Reshaping a nanobody against an Acinetobacter hydrolase

A phenylalanine sits on a loop of an Acinetobacter alpha/beta hydrolase, with side chains from two of a nanobody's binding loops gathered around it. The hydrolase is our target, and the nanobody is our binder. All structures and binding effects described here are computed predictions, not measurements.

Target sequence: MIAHSIGSVIAYNYLIQHPELKIQALITLGSPLAFRVIQCHLQQPIQRPAALCGDWINFYSDADFLSAFPLNQKPFAFTPAIINKQITTDLAHPHLIEGYLRHPEFINNLLKLLKKSA

Starting nanobody: QVQLVESGGGLVQAGGSLRLSCTASGYIGSILAMAWYRQAPGKERELVAAIDDDGITLYADSVKGRFTISRDNTKNTVSLQMDSLKPEDTAVYYCNARLFDSEPFRLYSFWGQGTQVTVSS

Modelled complex:
């Protein structure tokens, strides 16, 4: 499951509401989940979704203020931890999904996940 | 309609100071963050500084220690104090507001018209 921007909020709530799912990975791109006002729209308590069987990999960008901070503090200090990967996206359009999807770190991690499922 | 009104630009000598101000009005929903961007001739627009509703800040490396962003939530005003100005700070400075609305569940981005800052040597 790959979710960008506000889509990460929708994805989180969906996984929490469907604990019967067996999702092998969650990849979040440019996620605003670090903002308190956004966290108020998550199903409480905020916890690692039971539906998530594998890693949660969060790509965040120091150029994109909506995602400038890693998801490694309360309420996202989970066990197992969210894997936070800092990247730099396009300075002109730092929030656009294209800058995340083209990044070598995203491509490399996606390939690793696809090899694990083989 | 959301309106961002910028002020405080102008011409200043290197080493001088300017204070930019931006006020947001006419919006529905929550202002998630306010920011200053700049665009120099022949360059892409870049983030200078941002501040969220909790007062957490982010600065571009090129302005750290020289620029200070602050926000007055009661007036939805963001300010950029620019000290120790350099000719390379010459640009059009744009105010940006990021709004969150839960109905529909969306993020919005609004821009000011820009204010010119010119730093002479």
């Amino acid at each position: 499951m790959i979710a960008h921007s506000i889509g990460s909020v929708i994805a989180y709530n969906y996984l929490i509401q469907h604990p019967e799912l067996k999702i092998q990975a969650l990849i979040t791109l440019g996620s605003p989940l670090a903002f308190r006002v956004i966290q108020c729209h998550l199903q409480q308590p905020i916890q690692r979704p039971a539906a998530l069987c594998g890693d949660w990999i969060n790509f965040y960008s120091d150029a994109d203020f909506l995602s400038a901070f890693p998801l490694n503090q309360k309420p996202f200090a989970f066990t197992p931890a969210i894997i936070n990967k800092q990247i730099t996206t396009d300075l002109a359009h730092p929030h656009l999904i294209e800058g995340y999807l083209r990044h070598p770190e995203f491509i490399n991690n996606l390939l690793k996940l696809l090899k694990k499922s083989a | 309609q959301v309106q961002l009104v910028e002020s405080g630009g102008g011409l200043v000598q290197a080493g001088g100071s300017l204070r930019l101000s931006c006020t947001a009005s006419g919006y529905i929903g929550s202002i998630l963050a306010m920011a200053w961007y700049r665009q120099a001739p022949g360059k892409e627009r870049e983030l200078v500084a941002a501040i969220d509703d909790d007062g957490i800040t982010l600065y571009a490396d090129s302005v750290k220690g020289r620029f200070t962003i602050s926000r007055d939530n009661t007036k939805n005003t963001v300010s950029l104090q620019m000290d120790s100005l350099k000719p390379e700070d010459t640009a059009v400075y744009y105010c940006n507001a990021r709004l969150f609305d839960s109905e529909p569940f969306r993020l919005y981005s609004f821009w000011g018209q820009g204010t010119q800052v010119t730093v002479s040597s």

That phenylalanine is target F65, part of a greasy surface with F35, L66 and F69. Nearby target helices supply I6, R36, V37, I38 and H41. Changes fall in the binder's loops, CDR1 to CDR3, and each variant is compared with the parent sequence, meaning the best design so far.

L107I changes a CDR3 leucine that rests against target I6. The prediction is a neutral change, and leucine stays. Isoleucine also reaches target P32 and L66, but the two similarly sized hydrophobic side chains appear to do the same job.

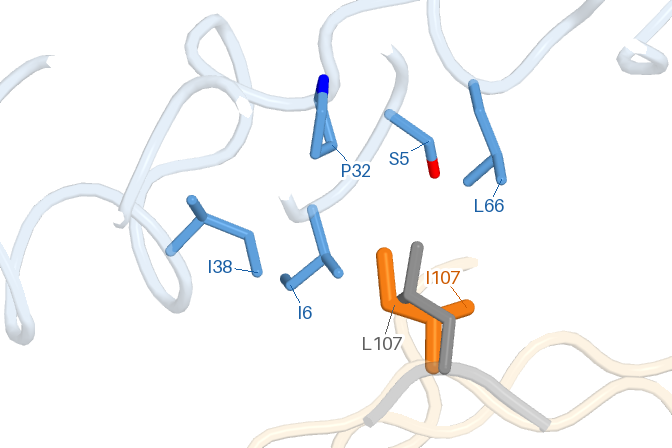
L107I beside target I6, P32 and L66, with the old side chain gray, the new one orange and target residues blue. Throughout, dashed lines are the polar contacts of just the one model drawn; the text follows the consensus of the predictions, so the two can differ.

S30K replaces a CDR1 serine that has no consistent contact with the target. In silico, it should not alter affinity. Lysine meets target V37 while binder D54 stops packing against target R36, perhaps an even trade.

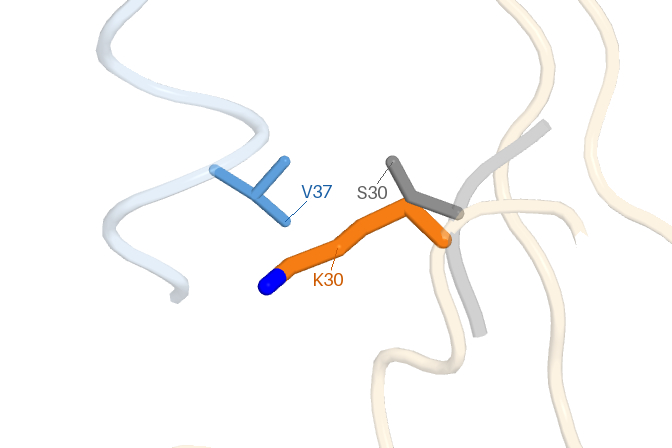
S30K near target V37.

S102D and L107P alter CDR3, where the serine grazes target H41 and the leucine touches I6. Predicted binding trails the parent sequence by a wide margin. No reliable bound structure emerges, so contacts offer no explanation. Proline may distort the loop by restricting its backbone, though the new negative charge could also matter.

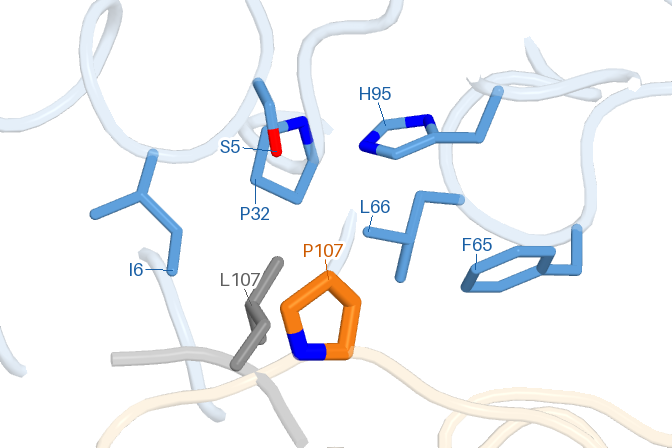
L107P with target I6, P32 and L66.

D52A and I56R come together in CDR2. The aspartate lies against target F35 and F65, and the isoleucine against F69. With both changes in, affinity is expected to be higher, and this becomes the parent sequence. Alanine keeps target F35, while arginine keeps F69 and hydrogen-bonds to the backbone of target A34. Binder D53 gains a bond to the backbone of target V37, although binder D54 loses its salt bridge to target R36. The new hydrogen bonds may help, as may removing a charge from beside aromatic rings, but neither change is tested alone here.

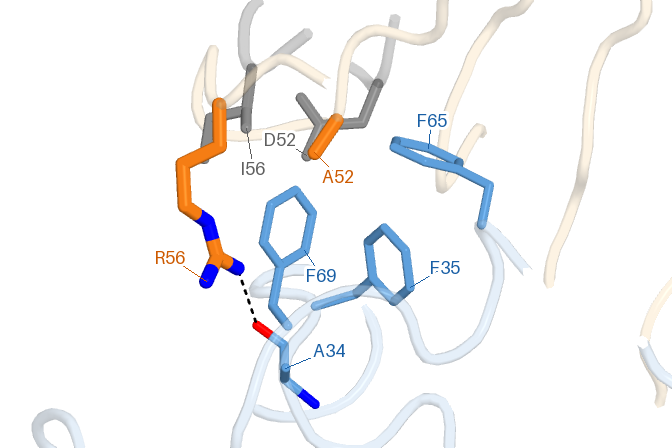
D52A and I56R among target A34, F35, F65 and F69.

A52V enlarges that alanine beside target F35, while D53M replaces an aspartate that touches target F35 and hydrogen-bonds to the backbone of R36 and V37. Of the two designs, the better predicted binder is the parent sequence. Valine adds target F69, but methionine finds no lasting contact. Losing the carboxylate, a good partner for backbone NH groups, is the likely cost.

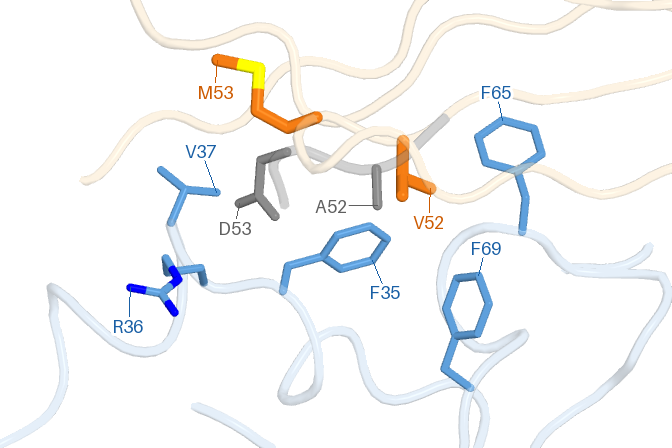
A52V and D53M with target F35, R36, V37 and F69.

R56Y and R98L remove two arginines, one engaging target A34 and F69, the other reaching from CDR3 to target L66. The computed result is a large setback, with no dependable structure to inspect. Tyrosine may be unable to reproduce the hydrogen bonding at position 56, but either change could be responsible.

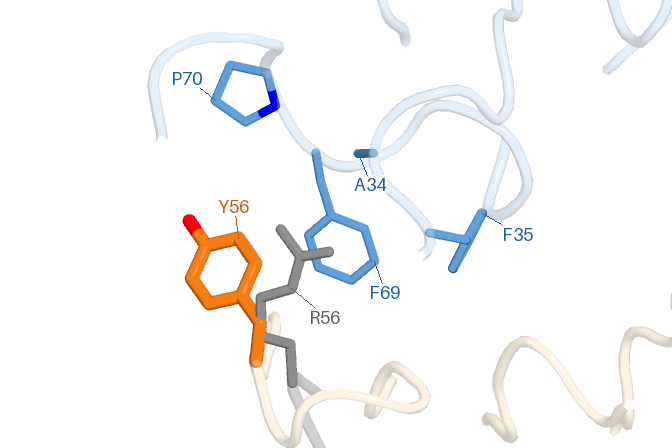
R56Y near target A34 and F69.

A33G in CDR1 and R98G in CDR3 strip away side chains touching target F65 and L66, respectively. In silico, the pair should raise affinity, and both are carried forward. The glycines only brush the target, but framework residues move in: binder Y37 hydrogen-bonds to the backbone of target F65, and binder E44 meets target L91. Less bulk plausibly lets the F65 loop settle closer.

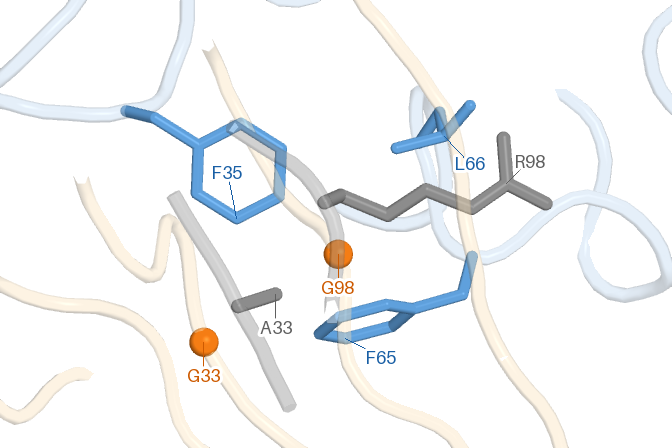
A33G and R98G around target F35, F65 and L66.

A52D and R56I restore the original CDR2 residues, where alanine now touches target F35 and F69, and arginine touches F69. Modelled binding resembles that of the parent sequence, which is retained. Both replacements keep those contacts. The arginine's bond to target A34 is already absent in this parent, which may be why reversal costs so little.

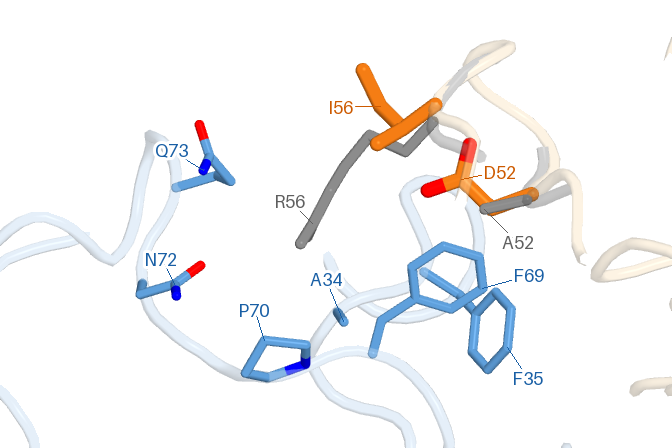
A52D and R56I beside target A34, F35 and F69.

G98R and L107F enlarge a glycine that skims target F65 and L66 and a leucine that now contacts target I6, P32 and L66. Once both are in, predicted affinity is lower. Phenylalanine keeps the leucine's partners and arginine meets target F65, but binder A35 and Y37 lose their hold on F65. The combined bulk may push the surfaces apart.

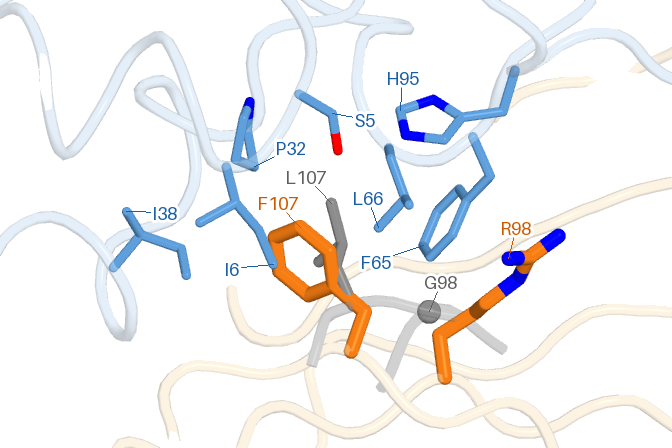
G98R and L107F with target I6, P32, F65 and L66.

G98R appears again with F105Y, which adds a hydroxyl to a CDR3 ring lying on target I6 and V9. Neither this variant nor the parent sequence is the better predicted binder. Tyrosine hydrogen-bonds to target N13 and the backbone of H41. Arginine contacts target F65 and L66, and the same binder A35 and Y37 contacts disappear. Gains and losses may cancel.

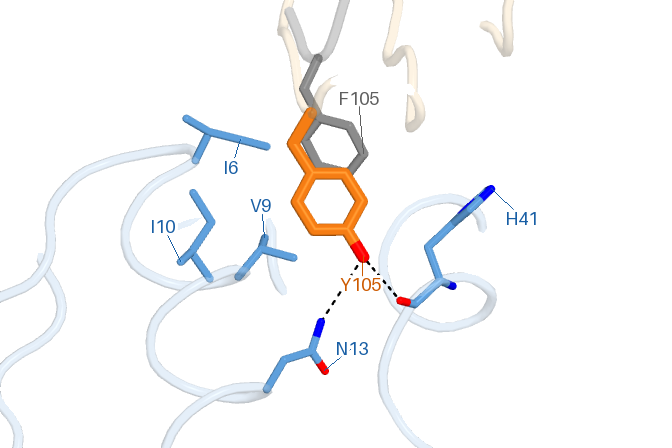
F105Y among target I6, V9, N13 and H41.

R56I is next paired with L107F, replacing the arginine on target F69 and the leucine on target I6, P32 and L66. The prediction is a setback. Isoleucine adds target Q73 and phenylalanine adds S5, but binder F100 loses target I6. Both variants carrying L107F fare worse, suggesting that the ring is too large here, although it is never tested alone.

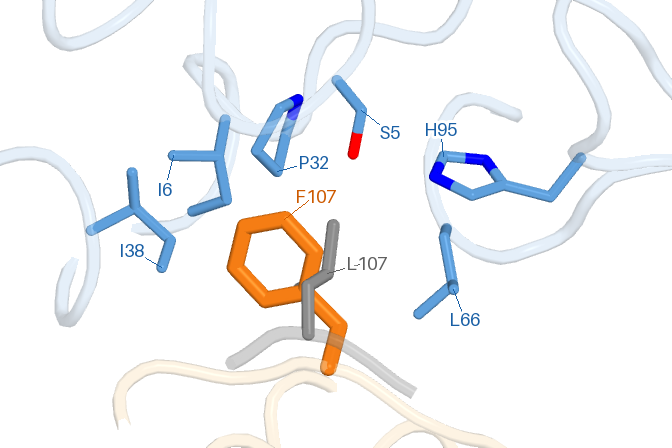
L107F near target S5, I6, P32 and L66.

D54L and G98P change residues with only glancing contacts, the aspartate with target R36 and the glycine with target F65 and L66. In silico, affinity should stay about level. Both new side chains pack against those neighbors, while the bond from binder Y37 and some packing elsewhere vanish, possibly offsetting any gain.

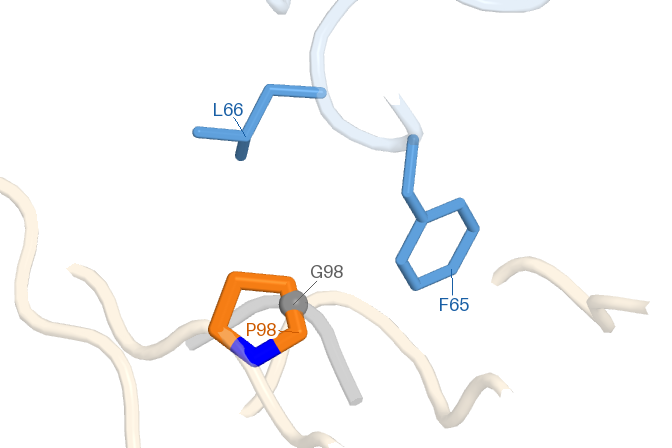
G98P beside target F65 and L66.

S30E and G33R put charges into CDR1, where the serine now touches target V37 and the glycine grazes F65. Predicted binding falls behind the parent sequence. Glutamate hydrogen-bonds to target H41 and arginine to the backbone of F65, yet binder A35, Y37 and A50 all lose their F65 contacts. Arginine probably takes up space that the target's ring needs.

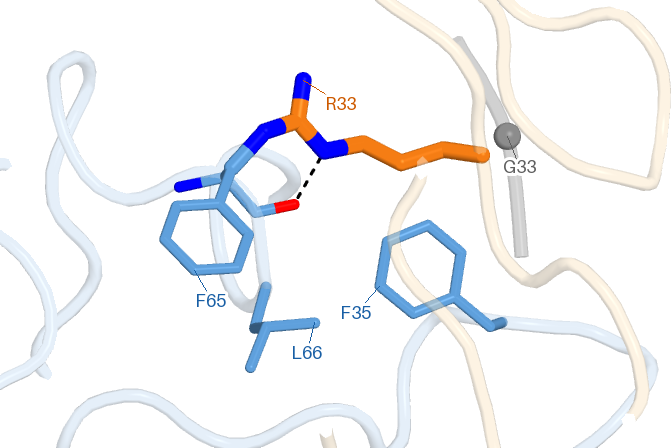
G33R with target F35, F65 and L66.

L32Y and M34Q also alter CDR1. The leucine nestles among target F35, V37 and I38, while the methionine hardly reaches F65. With these changes, affinity is expected to drop. Tyrosine trades target I38 for L66, which binder L107 loses, and glutamine remains peripheral. The larger ring may fit poorly, or glutamine may unsettle the nanobody's own packing.

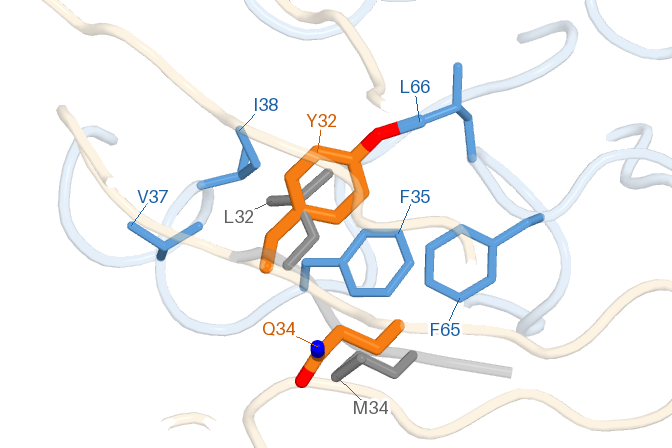
L32Y and M34Q near target F35, V37, I38 and F65.

G33F, on its own, puts a ring on the glycine bordering target F65. The better predicted binder is the parent sequence. Phenylalanine contacts target F35, F65 and L66, but binder A35 and Y37 lose their grip on F65. Together with the arginine result, this suggests that position 33 has little room, even for a side chain that matches the greasy surface.

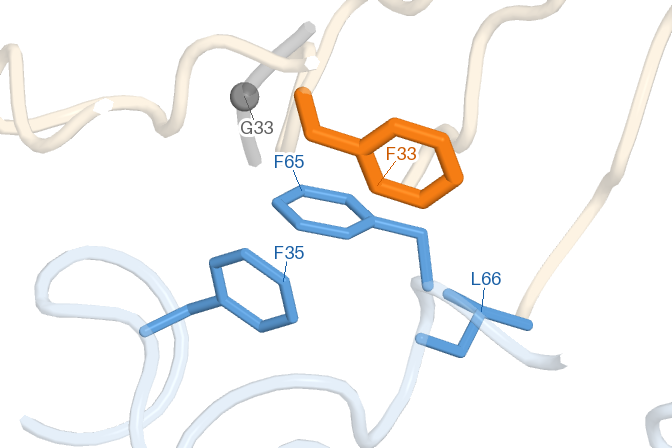
G33F among target F35, F65 and L66.

L58V shortens a CDR2 leucine lying on target A68 and F69, and G98E replaces the glycine skimming target F65 and L66. The computed effect is neutral. Valine largely withdraws, glutamate packs against F65 and L66, and binder Y37 loses its bond to F65. That bond alone apparently does not decide the outcome.

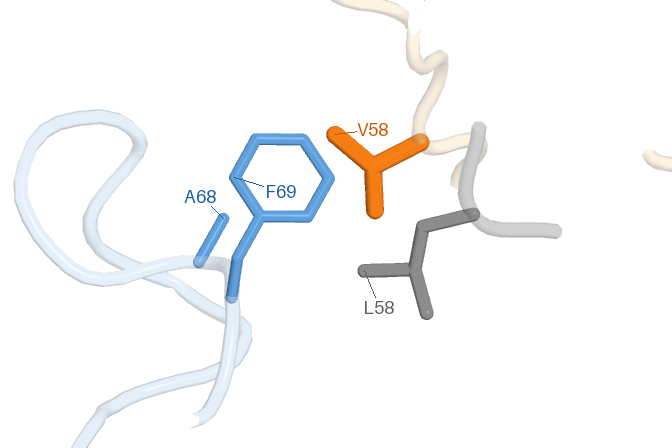
L58V beside target A68 and F69.

F105S removes the CDR3 ring from target I6 and V9. In silico, it should leave affinity much the same, so the parent sequence stands. Serine only grazes target I6, which suggests that the ring contributes little despite its contacts.

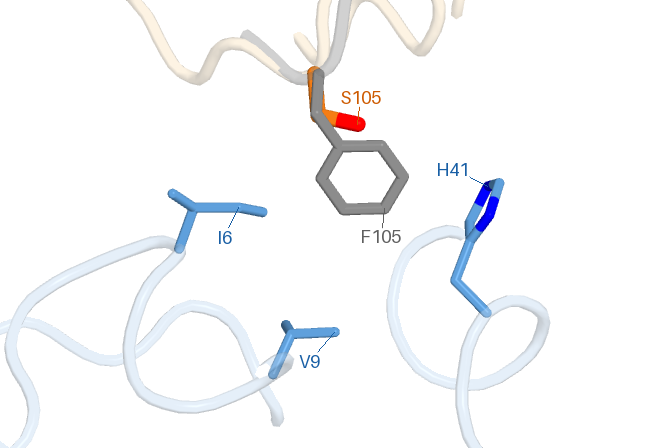
F105S with target I6, V9 and H41.

D54S changes the CDR2 aspartate at the edge of target R36. Predicted binding far surpasses that of the parent sequence, and the change is kept. Serine itself scarcely meets R36, and the gains appear elsewhere. Binder R56 hydrogen-bonds to target N72 and the backbone of P70, and binder R45 to the backbone of target L91. A small polar residue may let CDR2 settle more favorably. Losing the charge may not be enough, since D54L brings no gain when paired with G98P.

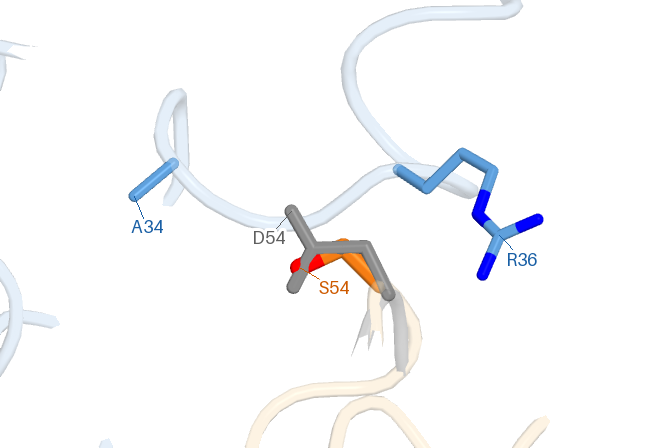
D54S near target A34 and R36.

R56I, now alone, replaces an arginine that lies against target F69 and Q73 and bonds to P70 and N72. With isoleucine in place, affinity is predicted to be lower. The packing survives but the hydrogen bonds do not, so arginine's polar tip probably matters in this setting.

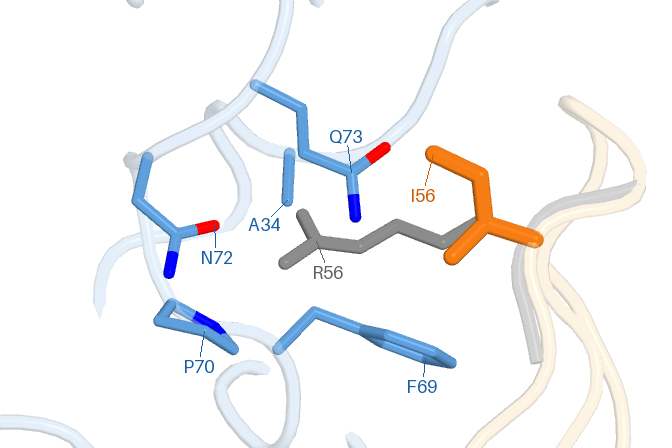
R56I among target F69, P70, N72 and Q73.

The best design overall carries A33G, D52A, D54S, I56R and R98G. It is predicted to bind far better than the starting nanobody, with a confidently modelled interface.

Final nanobody: QVQLVESGGGLVQAGGSLRLSCTASGYIGSILGMAWYRQAPGKERELVAAIADSGRTLYADSVKGRFTISRDNTKNTVSLQMDSLKPEDTAVYYCNAGLFDSEPFRLYSFWGQGTQVTVSS

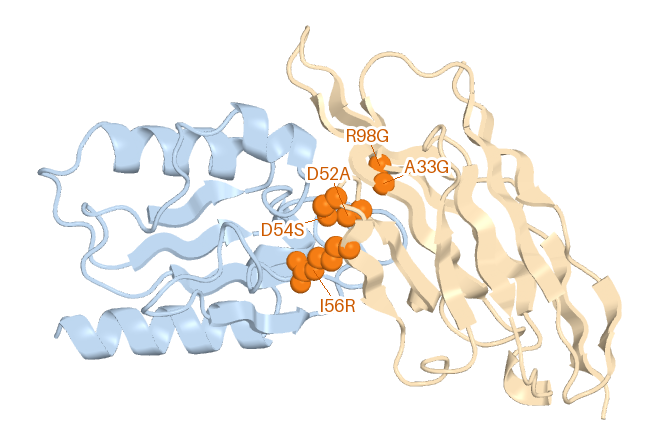
The final complex, with the target pale blue, the binder pale orange and the changed side chains as orange spheres.

The predictions favor a binder that leaves room for target F65. Glycine at binder position 33 suits this, with A35 and A50 packing against the ring and Y37 reaching its backbone. Position 98 seems more forgiving, since arginine, proline and glutamate each appear in a neutral pair. Leucines at binder positions 32 and 107 cover the hydrophobic surface around target F35, I38 and I6, alongside binder F100, while position 105 can do without its ring.

In CDR2, the predictions favor aspartate at 53 for the backbone of target R36 and V37, serine at 54, and with it arginine at 56 for target P70 and N72. They argue against bulk at 33 and, less certainly because the changes come in pairs, against tyrosine at 32, methionine at 53, and phenylalanine or proline at 107. On this surface, a larger side chain is expected to offer little if its new contacts come at its neighbors' expense.